# A nanobody against RQC P-site tRNA stabilizing factor

The surface covered by the nanobody (VHH) lay toward the C-terminal end of its target, the RQC P-site tRNA stabilizing factor from Eubacteriales. It ran from a loop through a short helix into a strand, and mixed nonpolar side chains with polar and charged ones. All structures and effects described here were computed from predicted interfaces, and none was measured.

Target sequence: MRLDRWLKVSRLIRRRPIATNMCWGGRVKLNDVPAKPSAQVKVGDVIEVNYGRRLLRVQVEMVQESMPPQLAPMMYKVLYEHREPEPLEFYD

Starting nanobody: EVQLVESGGGVVQPGGSLRLSCVASRIIPLSEYMAWYRQTPGNQRDWLATISSDGISAYADSVKGRFTVSRDNAKNTVYLQMNSLRPEDTALYYCRDFLRDYWGQGTLVTVSS

A model of the two together, with the target as the first chain:
């Protein structure tokens, strides 16, 4: 299954075009190598997604063409997640 | 100790039905996500079905429409109803507690004429 499609089905990146652009932008690694959106995903692969202020590292548990949103978290196991604090947005 | 026990396997003719059960210990209740897998000799375990604590389910294409997963949280039990069985469904069937990564020991299903 293509990496960009797997990212969409797993809900790690909600929209397919965004997943494709993030892969080309070097924000997605497959087994620690920046990956093209067409890279093939298999069970056991490690995927790292850099959202900017959030870095998420997961191991692939399932490769399926569709998954209900409530069950999408079962498609991966979170290995590591880092979130930078938001700059204070002033609600003054 | 392993706290998942599958049962209900057996020998059945093609087109037949079986209902598998997976009982969790009362010490370790069912988790949010429970799943069924099967394995044939020399192959990896294949995912078949998943069910959430709220009863939302998903199925592999190979069993969709023939298999139904359900759960009874009060009894700490997950079921797999298998209909229209085929010889290619012959396998060792496993229950998995996904979040805890626990597996049962499996129950054998043989479909042969």
């Amino acid at each position: 299954m293509r990496l960009d499609r797997w990212l969409k089905v797993s809900r790690l990146i909600r929209r397919r075009p965004i997943a494709t652009n993030m892969c080309w932008g070097g924000r997605v690694k497959l087994n620690d190598v920046p990956a093209k959106p067409s890279a093939q995903v298999k069970v056991g692969d490690v995927i790292e997604v850099n959202y900017g202020r959030r870095l998420l590292r997961v191991q692939v548990e399932m490769v399926q063409e569709s998954m209900p949103p409530q069950l999408a978290p079962m498609m991966y196991k979170v290995l590591y997640e880092h979130r930078e604090p938001e700059p204070l947005e002033f609600y003054d | 100790e392993v706290q998942l026990v599958e049962s209900g396997g057996g020998v059945v003719q093609p087109g037949g039905s079986l209902r598998l059960s997976c009982v969790a210990s009362r010490i370790i209740p069912l988790s949010e996500y429970m799943a069924w897998y099967r394995q044939t000799p020399g192959n990896q375990r294949d995912w078949l079905a998943t069910i959430s604590s709220d009863g939302i389910s998903a199925y592999a294409d190979s069993v969709k429409g023939r298999f139904t997963v359900s759960r009874d949280n009060a009894k700490n039990t997950v079921y797999l109803q298998m209909n229209s069985l085929r010889p290619e469904d012959t396998a060792l069937y496993y229950c998995r507690d996904f979040l805890r990564d626990y597996w049962g020991q499996g129950t054998l299903v043989t479909v042969s004429s």

Residues are numbered sequentially along each chain, not by an antibody scheme. On the target, the loop supplied E61, M62, Q64, M67 and P68, the helix Q70, L71, P73 and M74, and the strand Y76 and K77. Every mutation was made in the binder, and each design was compared with the parent sequence, meaning the best one found up to that point.

## CDR1 and CDR2

The first design, Y33->I in CDR1, reduced predicted binding. Neither it nor the starting nanobody could be placed reliably on the target, so no contact accounted for the cost of exchanging an aromatic ring for a branched aliphatic side chain.

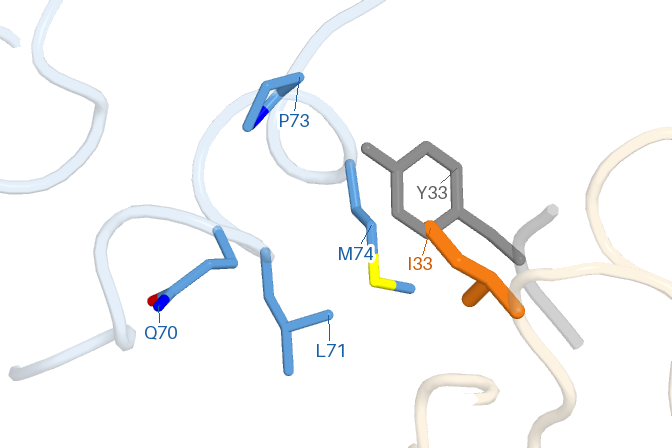
Y33->I is shown with the old side chain in gray, the new one in orange, and target residues Q70, L71, P73 and M74 in blue. Dashes in these pictures mark polar contacts in a single prediction; the description keeps to bonds found in a majority of the models.

Y33->T was also disfavored by the calculation. Threonine kept a hydroxyl on a much shorter side chain, but the binding geometry remained uncertain and offered no explanation.

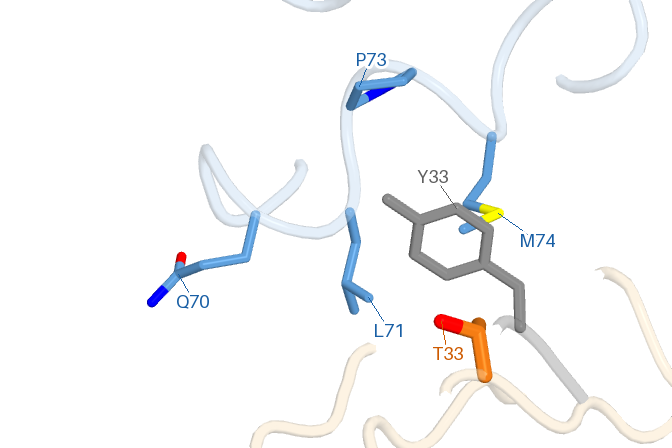
Y33->T is shown beside target residues Q70, L71, P73 and M74.

With Y33->R + I56->V, the modelled interaction got weaker. This design put a positive charge in CDR1 and shortened a nonpolar side chain in CDR2, again without a dependable placement. The two effects could not be separated, and the starting nanobody remained the parent sequence.

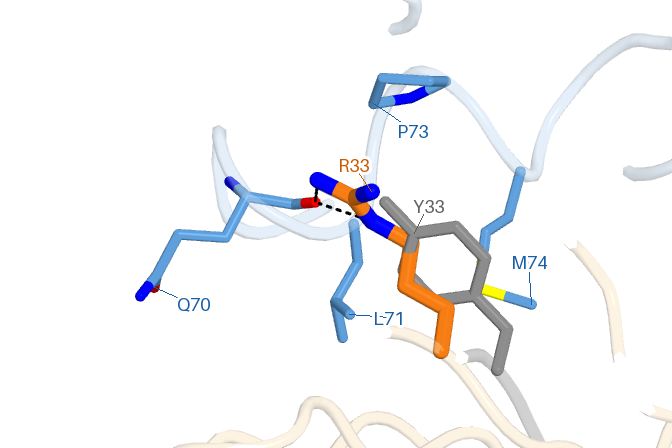
The Y33->R mutation is drawn with target residues Q70, L71, P73 and M74.

S52->N, in CDR2, improved predicted binding. The complex now had a credible arrangement, in which the binder's N52 rested against L71 of the target helix. The longer asparagine may have reached a surface that serine could not, although the uncertain starting structure prevented a direct comparison. N52 was carried forward.

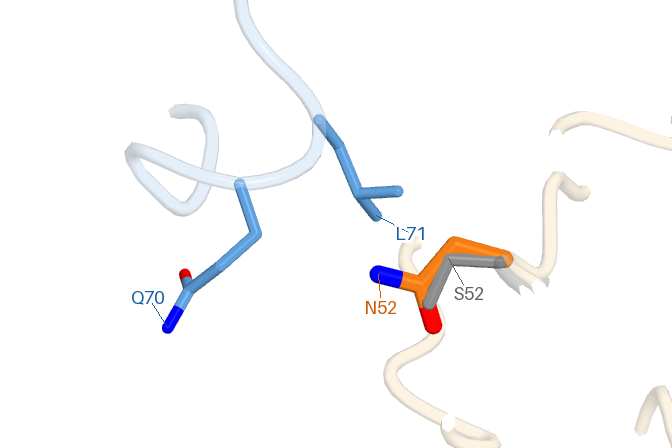
S52->N is shown near target residues Q70 and L71.

## The CDR2 flank and CDR3

A58->V made the modelled interaction much weaker. In the parent sequence, A58 of CDR2 sat against the target's P68, whereas with valine the binder had no well-defined position. A plausible reading was that the space beside the proline ring admitted a methyl group but not a branched side chain.

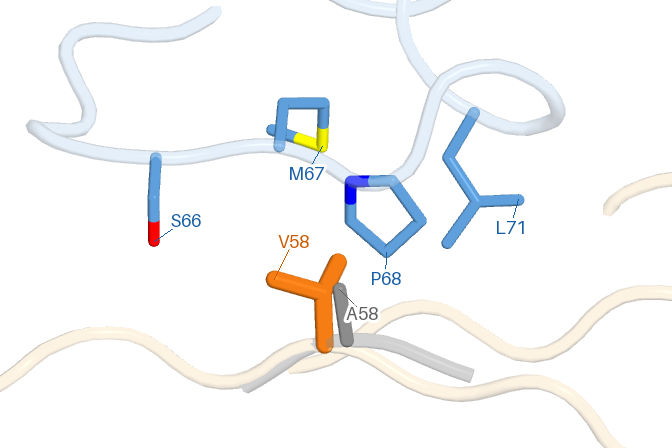
A58->V is shown with target residues S66, M67, P68 and L71.

Predicted binding was reduced by L99->E in CDR3. Both leucine and glutamate only grazed the target's K77, so the new negative charge gained no salt bridge. Elsewhere, binder Y33 acquired a hydrogen bond to the backbone of target Q70, while binder A58 lost its contact with target P68. That loss may have outweighed the new bond.

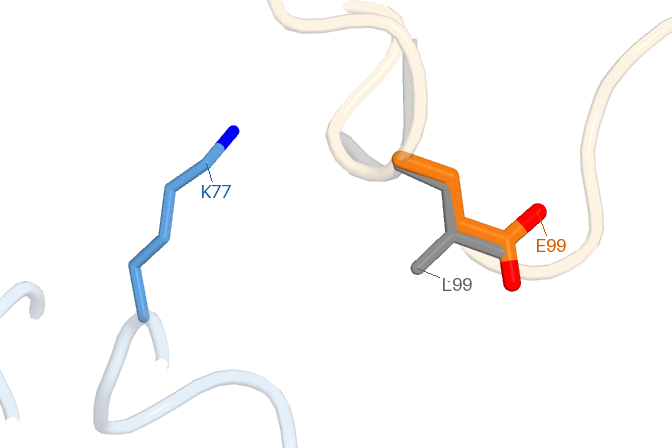
L99->E is shown next to target residue K77.

S57->T left predicted binding essentially unchanged. Serine and threonine at this CDR2 position each made only marginal contact with the target's P68 and L71, so the added methyl group probably had little to engage. The parent sequence kept S57.

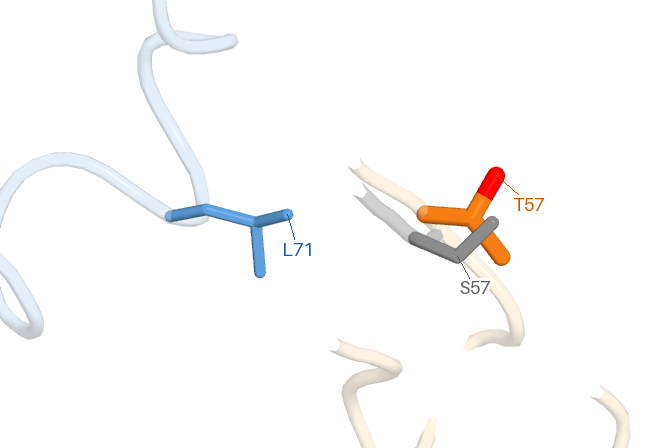
S57->T is drawn with target residue L71.

The pair A58->V + F98->K was strongly disfavored by the calculation. Before the change, binder A58 touched target P68, and F98 in CDR3 lay against target E61, M74 and K77, with a hydrogen bond from its backbone to K77. Afterward, the complex could not be modelled with confidence. Since A58->V had caused a large loss alone, this design said little about the lysine.

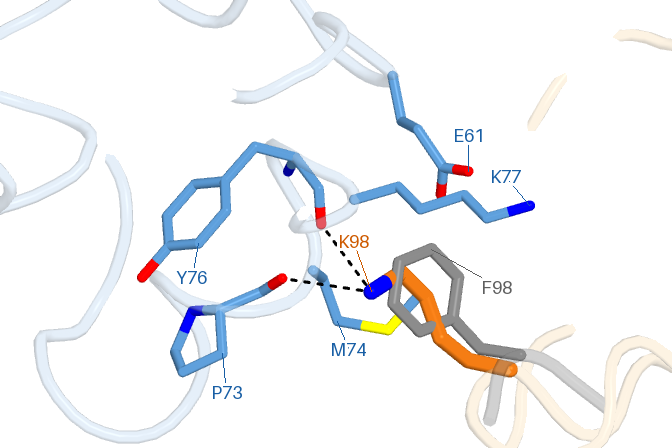
The F98->K mutation is shown among target residues E61, P73, M74, Y76 and K77.

F98->N weakened the modelled interaction. The contacts of phenylalanine with the target's E61, M74 and K77 gave way to an uncertain placement. A short, neutral amide may have been unable to cover the same surface or offer anything in exchange.

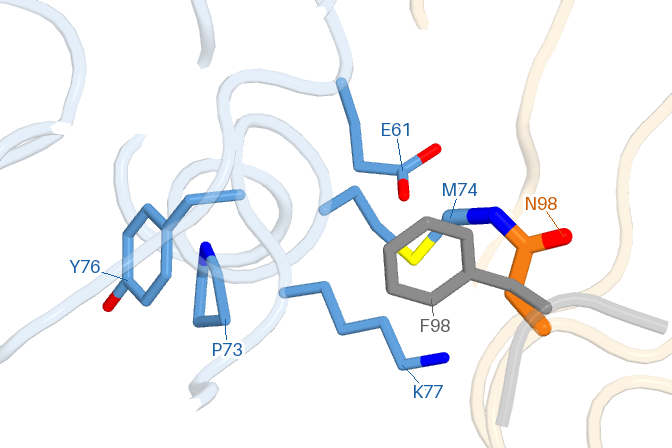
F98->N is shown among target residues E61, P73, M74, Y76 and K77.

The calculation was about neutral toward S57->R, which was not retained. Despite its length and charge, arginine merely brushed the target's P68 and L71, as serine had. Together with the threonine result, this suggested that binder position 57 lay at the tolerant rim of the interface.

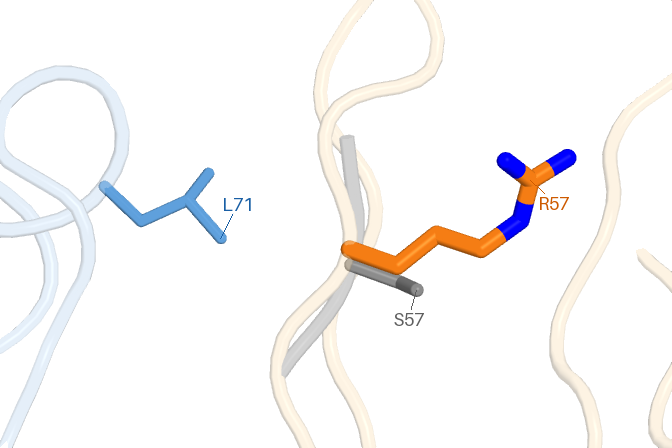
S57->R is drawn with target residue L71.

F98->K on its own improved predicted binding. Lysine preserved the contact with target M74 and replaced phenylalanine's other contacts with hydrogen bonds to the backbone of target P73 and Y76. A close approach between two positive residues, binder R96 and target K77, also disappeared.

Lysine carries an amino group on a long hydrocarbon stem, so it can lie along a methionine while donating hydrogen bonds to carbonyls at the end of a helix. That combination probably distinguished it from phenylalanine, which has no side-chain donor, and from asparagine, which has less reach. K98 joined N52 in the parent sequence.

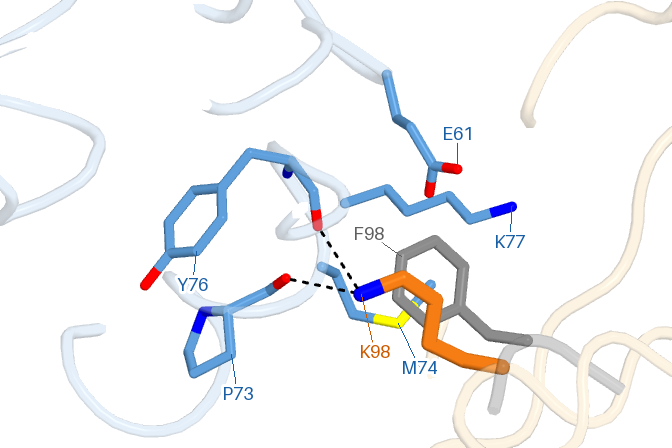
F98->K is drawn with target residues E61, P73, M74, Y76 and K77.

## Around the target helix

I56->T reduced predicted binding. The binder's isoleucine had leaned on target Q70 and L71, and threonine touched both of these as well as P68. Reaching another residue therefore did not make a better interface. The likely cost was placing a hydroxyl where a larger hydrocarbon group had suited the target's leucine.

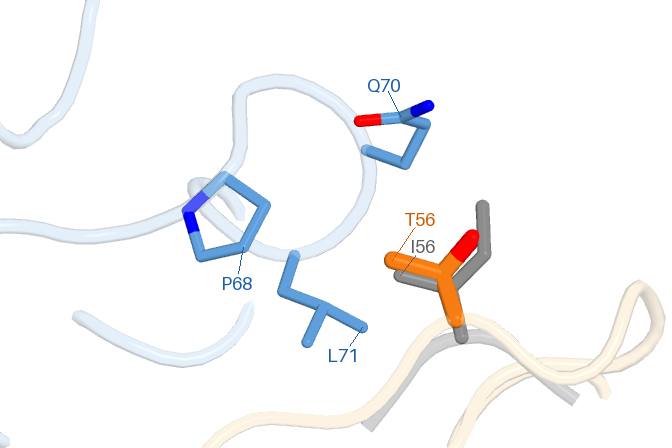
I56->T is shown beside target residues P68, Q70 and L71.

With N52->Q + K98->Y, the modelled interaction became far weaker. In the parent sequence, binder N52 met target L71, while K98 touched target M74 and bonded to the backbone of P73 and Y76. The new design had no reliable binding geometry. Losing the lysine's amino group was a plausible cause, but the longer amide at position 52 could also have contributed.

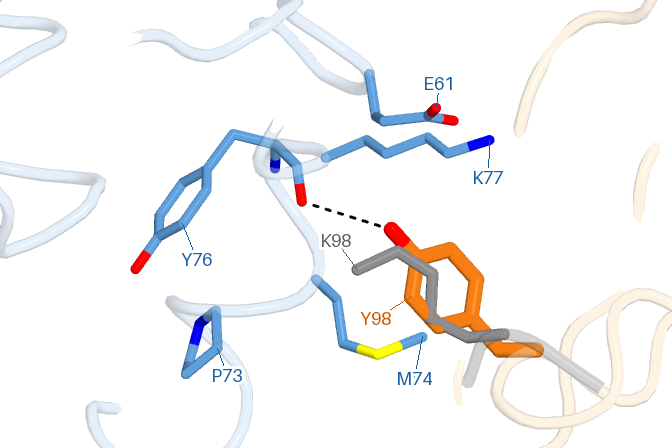
The K98->Y mutation is shown with target residues E61, P73, M74, Y76 and K77.

Y33->N sharply reduced predicted binding. The binder's tyrosine had spread across target L71, P73 and M74 and formed a hydrogen bond to the backbone of Q70. Asparagine retained only the M74 contact. A small polar residue seemed a poor cover for this largely nonpolar helix face, in keeping with the earlier threonine result at position 33.

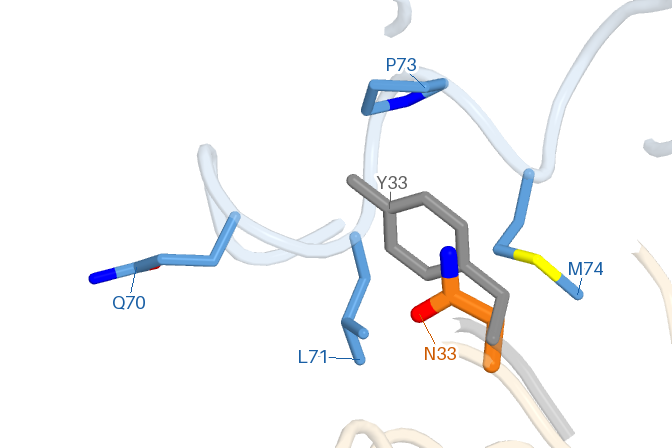
Y33->N is shown against target residues Q70, L71, P73 and M74.

Y33->I + T50->P greatly improved predicted binding. Isoleucine gave up the hydrogen bond to target Q70 but stayed against L71, P73 and M74, and proline in CDR2 touched target L71 and M74 as threonine had. The surroundings also shifted: binder A35 and Y37 both gained contact with target M74, while binder W47 parted from target M67 and binder N52 drew back from target L71.

Removing two hydroxyls and restricting the backbone with proline may have allowed a closer, more nonpolar fit around the target's M74. Neither mutation could be credited alone, because Y33->I had been disfavored in the starting nanobody and T50->P was never tested separately. Both were carried forward.

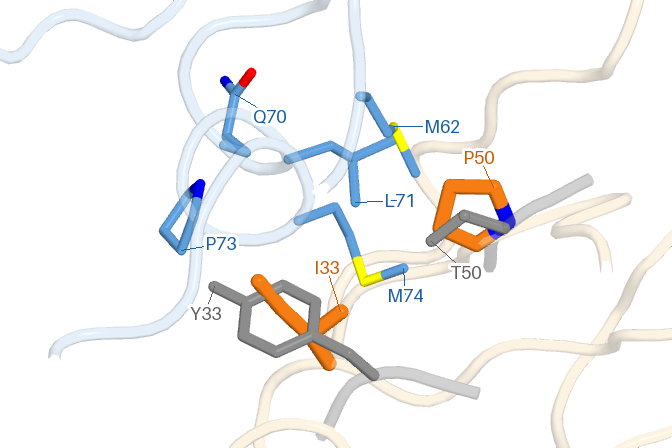
Y33->I + T50->P is shown with target residues M62, Q70, L71, P73 and M74.

The calculation strongly disfavored A35->S + P50->V. Binder A35, in CDR1, and P50 had both bordered the target's M74, with P50 also meeting L71, and the mutated binder could no longer be placed with confidence. Serine may have brought an unsatisfied hydroxyl into a nonpolar space, or valine may have failed to reproduce the shape of proline. This design could not distinguish the two.

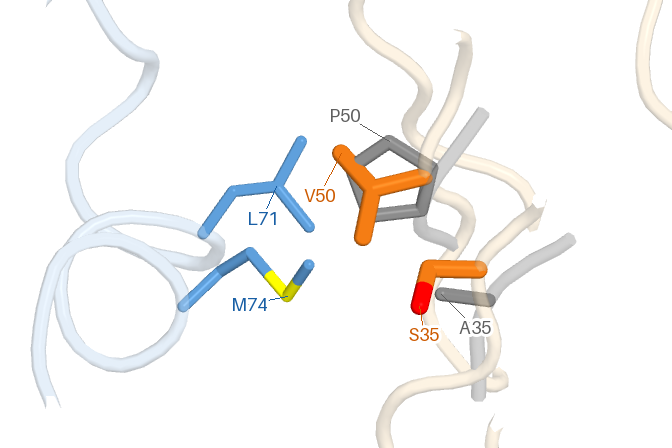
A35->S + P50->V is shown beside target residues L71 and M74.

After the reversion N52->S, predicted binding was about the same. By this stage asparagine only skimmed the target's Q70 and L71, and serine did likewise. Binder I56 lost its contact with target L71 at no evident cost. The earlier advantage of N52 thus appeared to depend on the surrounding sequence, though the parent sequence retained it.

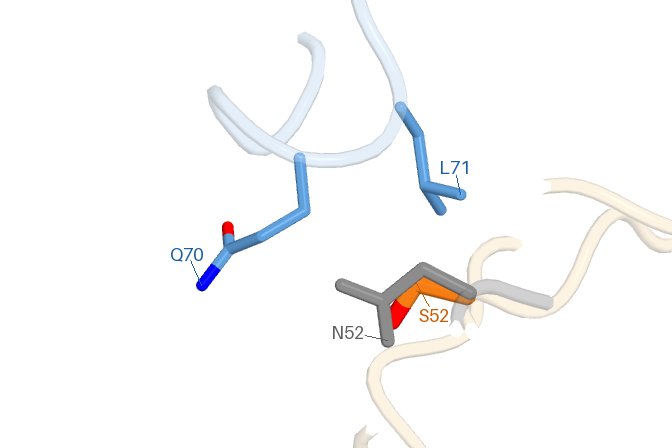
N52->S is drawn near target residues Q70 and L71.

A35->I + I56->V made the modelled interaction much weaker. Both binder positions kept their target partners, M74 for position 35 and P68, Q70 and L71 for position 56, but the binder's framework residue Y37 lost contact with M74. The bulkier I35 may have crowded the methionine away from that tyrosine. The shorter V56 could have added to the loss, as neither mutation was tested alone.

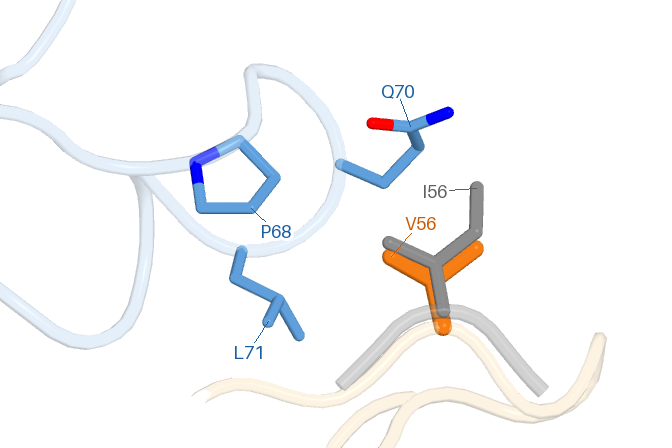
The I56->V mutation is shown with target residues P68, Q70 and L71.

## The whole interface

The best design overall carried Y33->I + T50->P + S52->N + F98->K. Its predicted binding was far better than that of the starting nanobody, and its interface was modelled with confidence.

Final nanobody: EVQLVESGGGVVQPGGSLRLSCVASRIIPLSEIMAWYRQTPGNQRDWLAPINSDGISAYADSVKGRFTVSRDNAKNTVYLQMNSLRPEDTALYYCRDKLRDYWGQGTLVTVSS

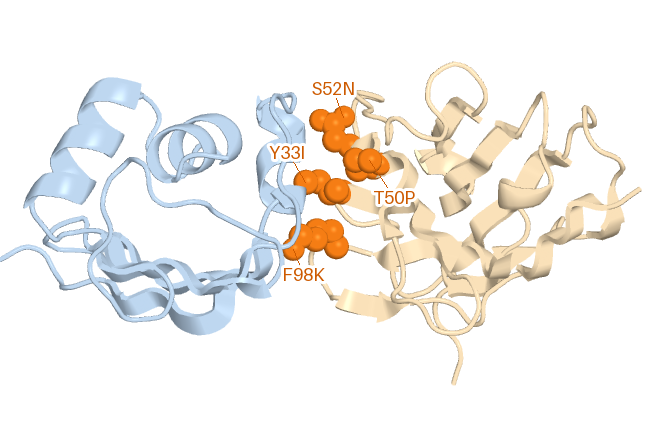
The whole final complex is shown with the target in pale blue, the binder in pale orange, and side chains that differ from the start as orange spheres.

The predictions favored a close, mostly nonpolar fit around the target's L71 and M74. Binder I33 and P50, favored as a pair, touched both residues, while the small A35 and aromatic Y37 added to the cover over M74. Nearby, hydrophobic I56 lay against target P68, Q70 and L71, and framework W47 rested on target M62 and Q64.

Beside this patch, the favored design offered complementary charges. Binder position 98 did best with lysine, which in the final model touched target M74, hydrogen-bonded to the backbone of Y76 and formed a salt bridge with E61. Binder R96 also paired with target E61, and binder D101 with target K77, although neither R96 nor D101 was varied.

The calculation disfavored small polar residues at binder positions 33, 56 and 98, valine in place of A58, and glutamate at position 99. Both designs that replaced A35 also fared much worse, though each carried a second mutation. Position 57 tolerated both replacements tried, and position 52 accepted serine or asparagine in the final setting. The predictions therefore favored confining variation to those rim positions while preserving the nonpolar cover over the target helix and the lysine at its end.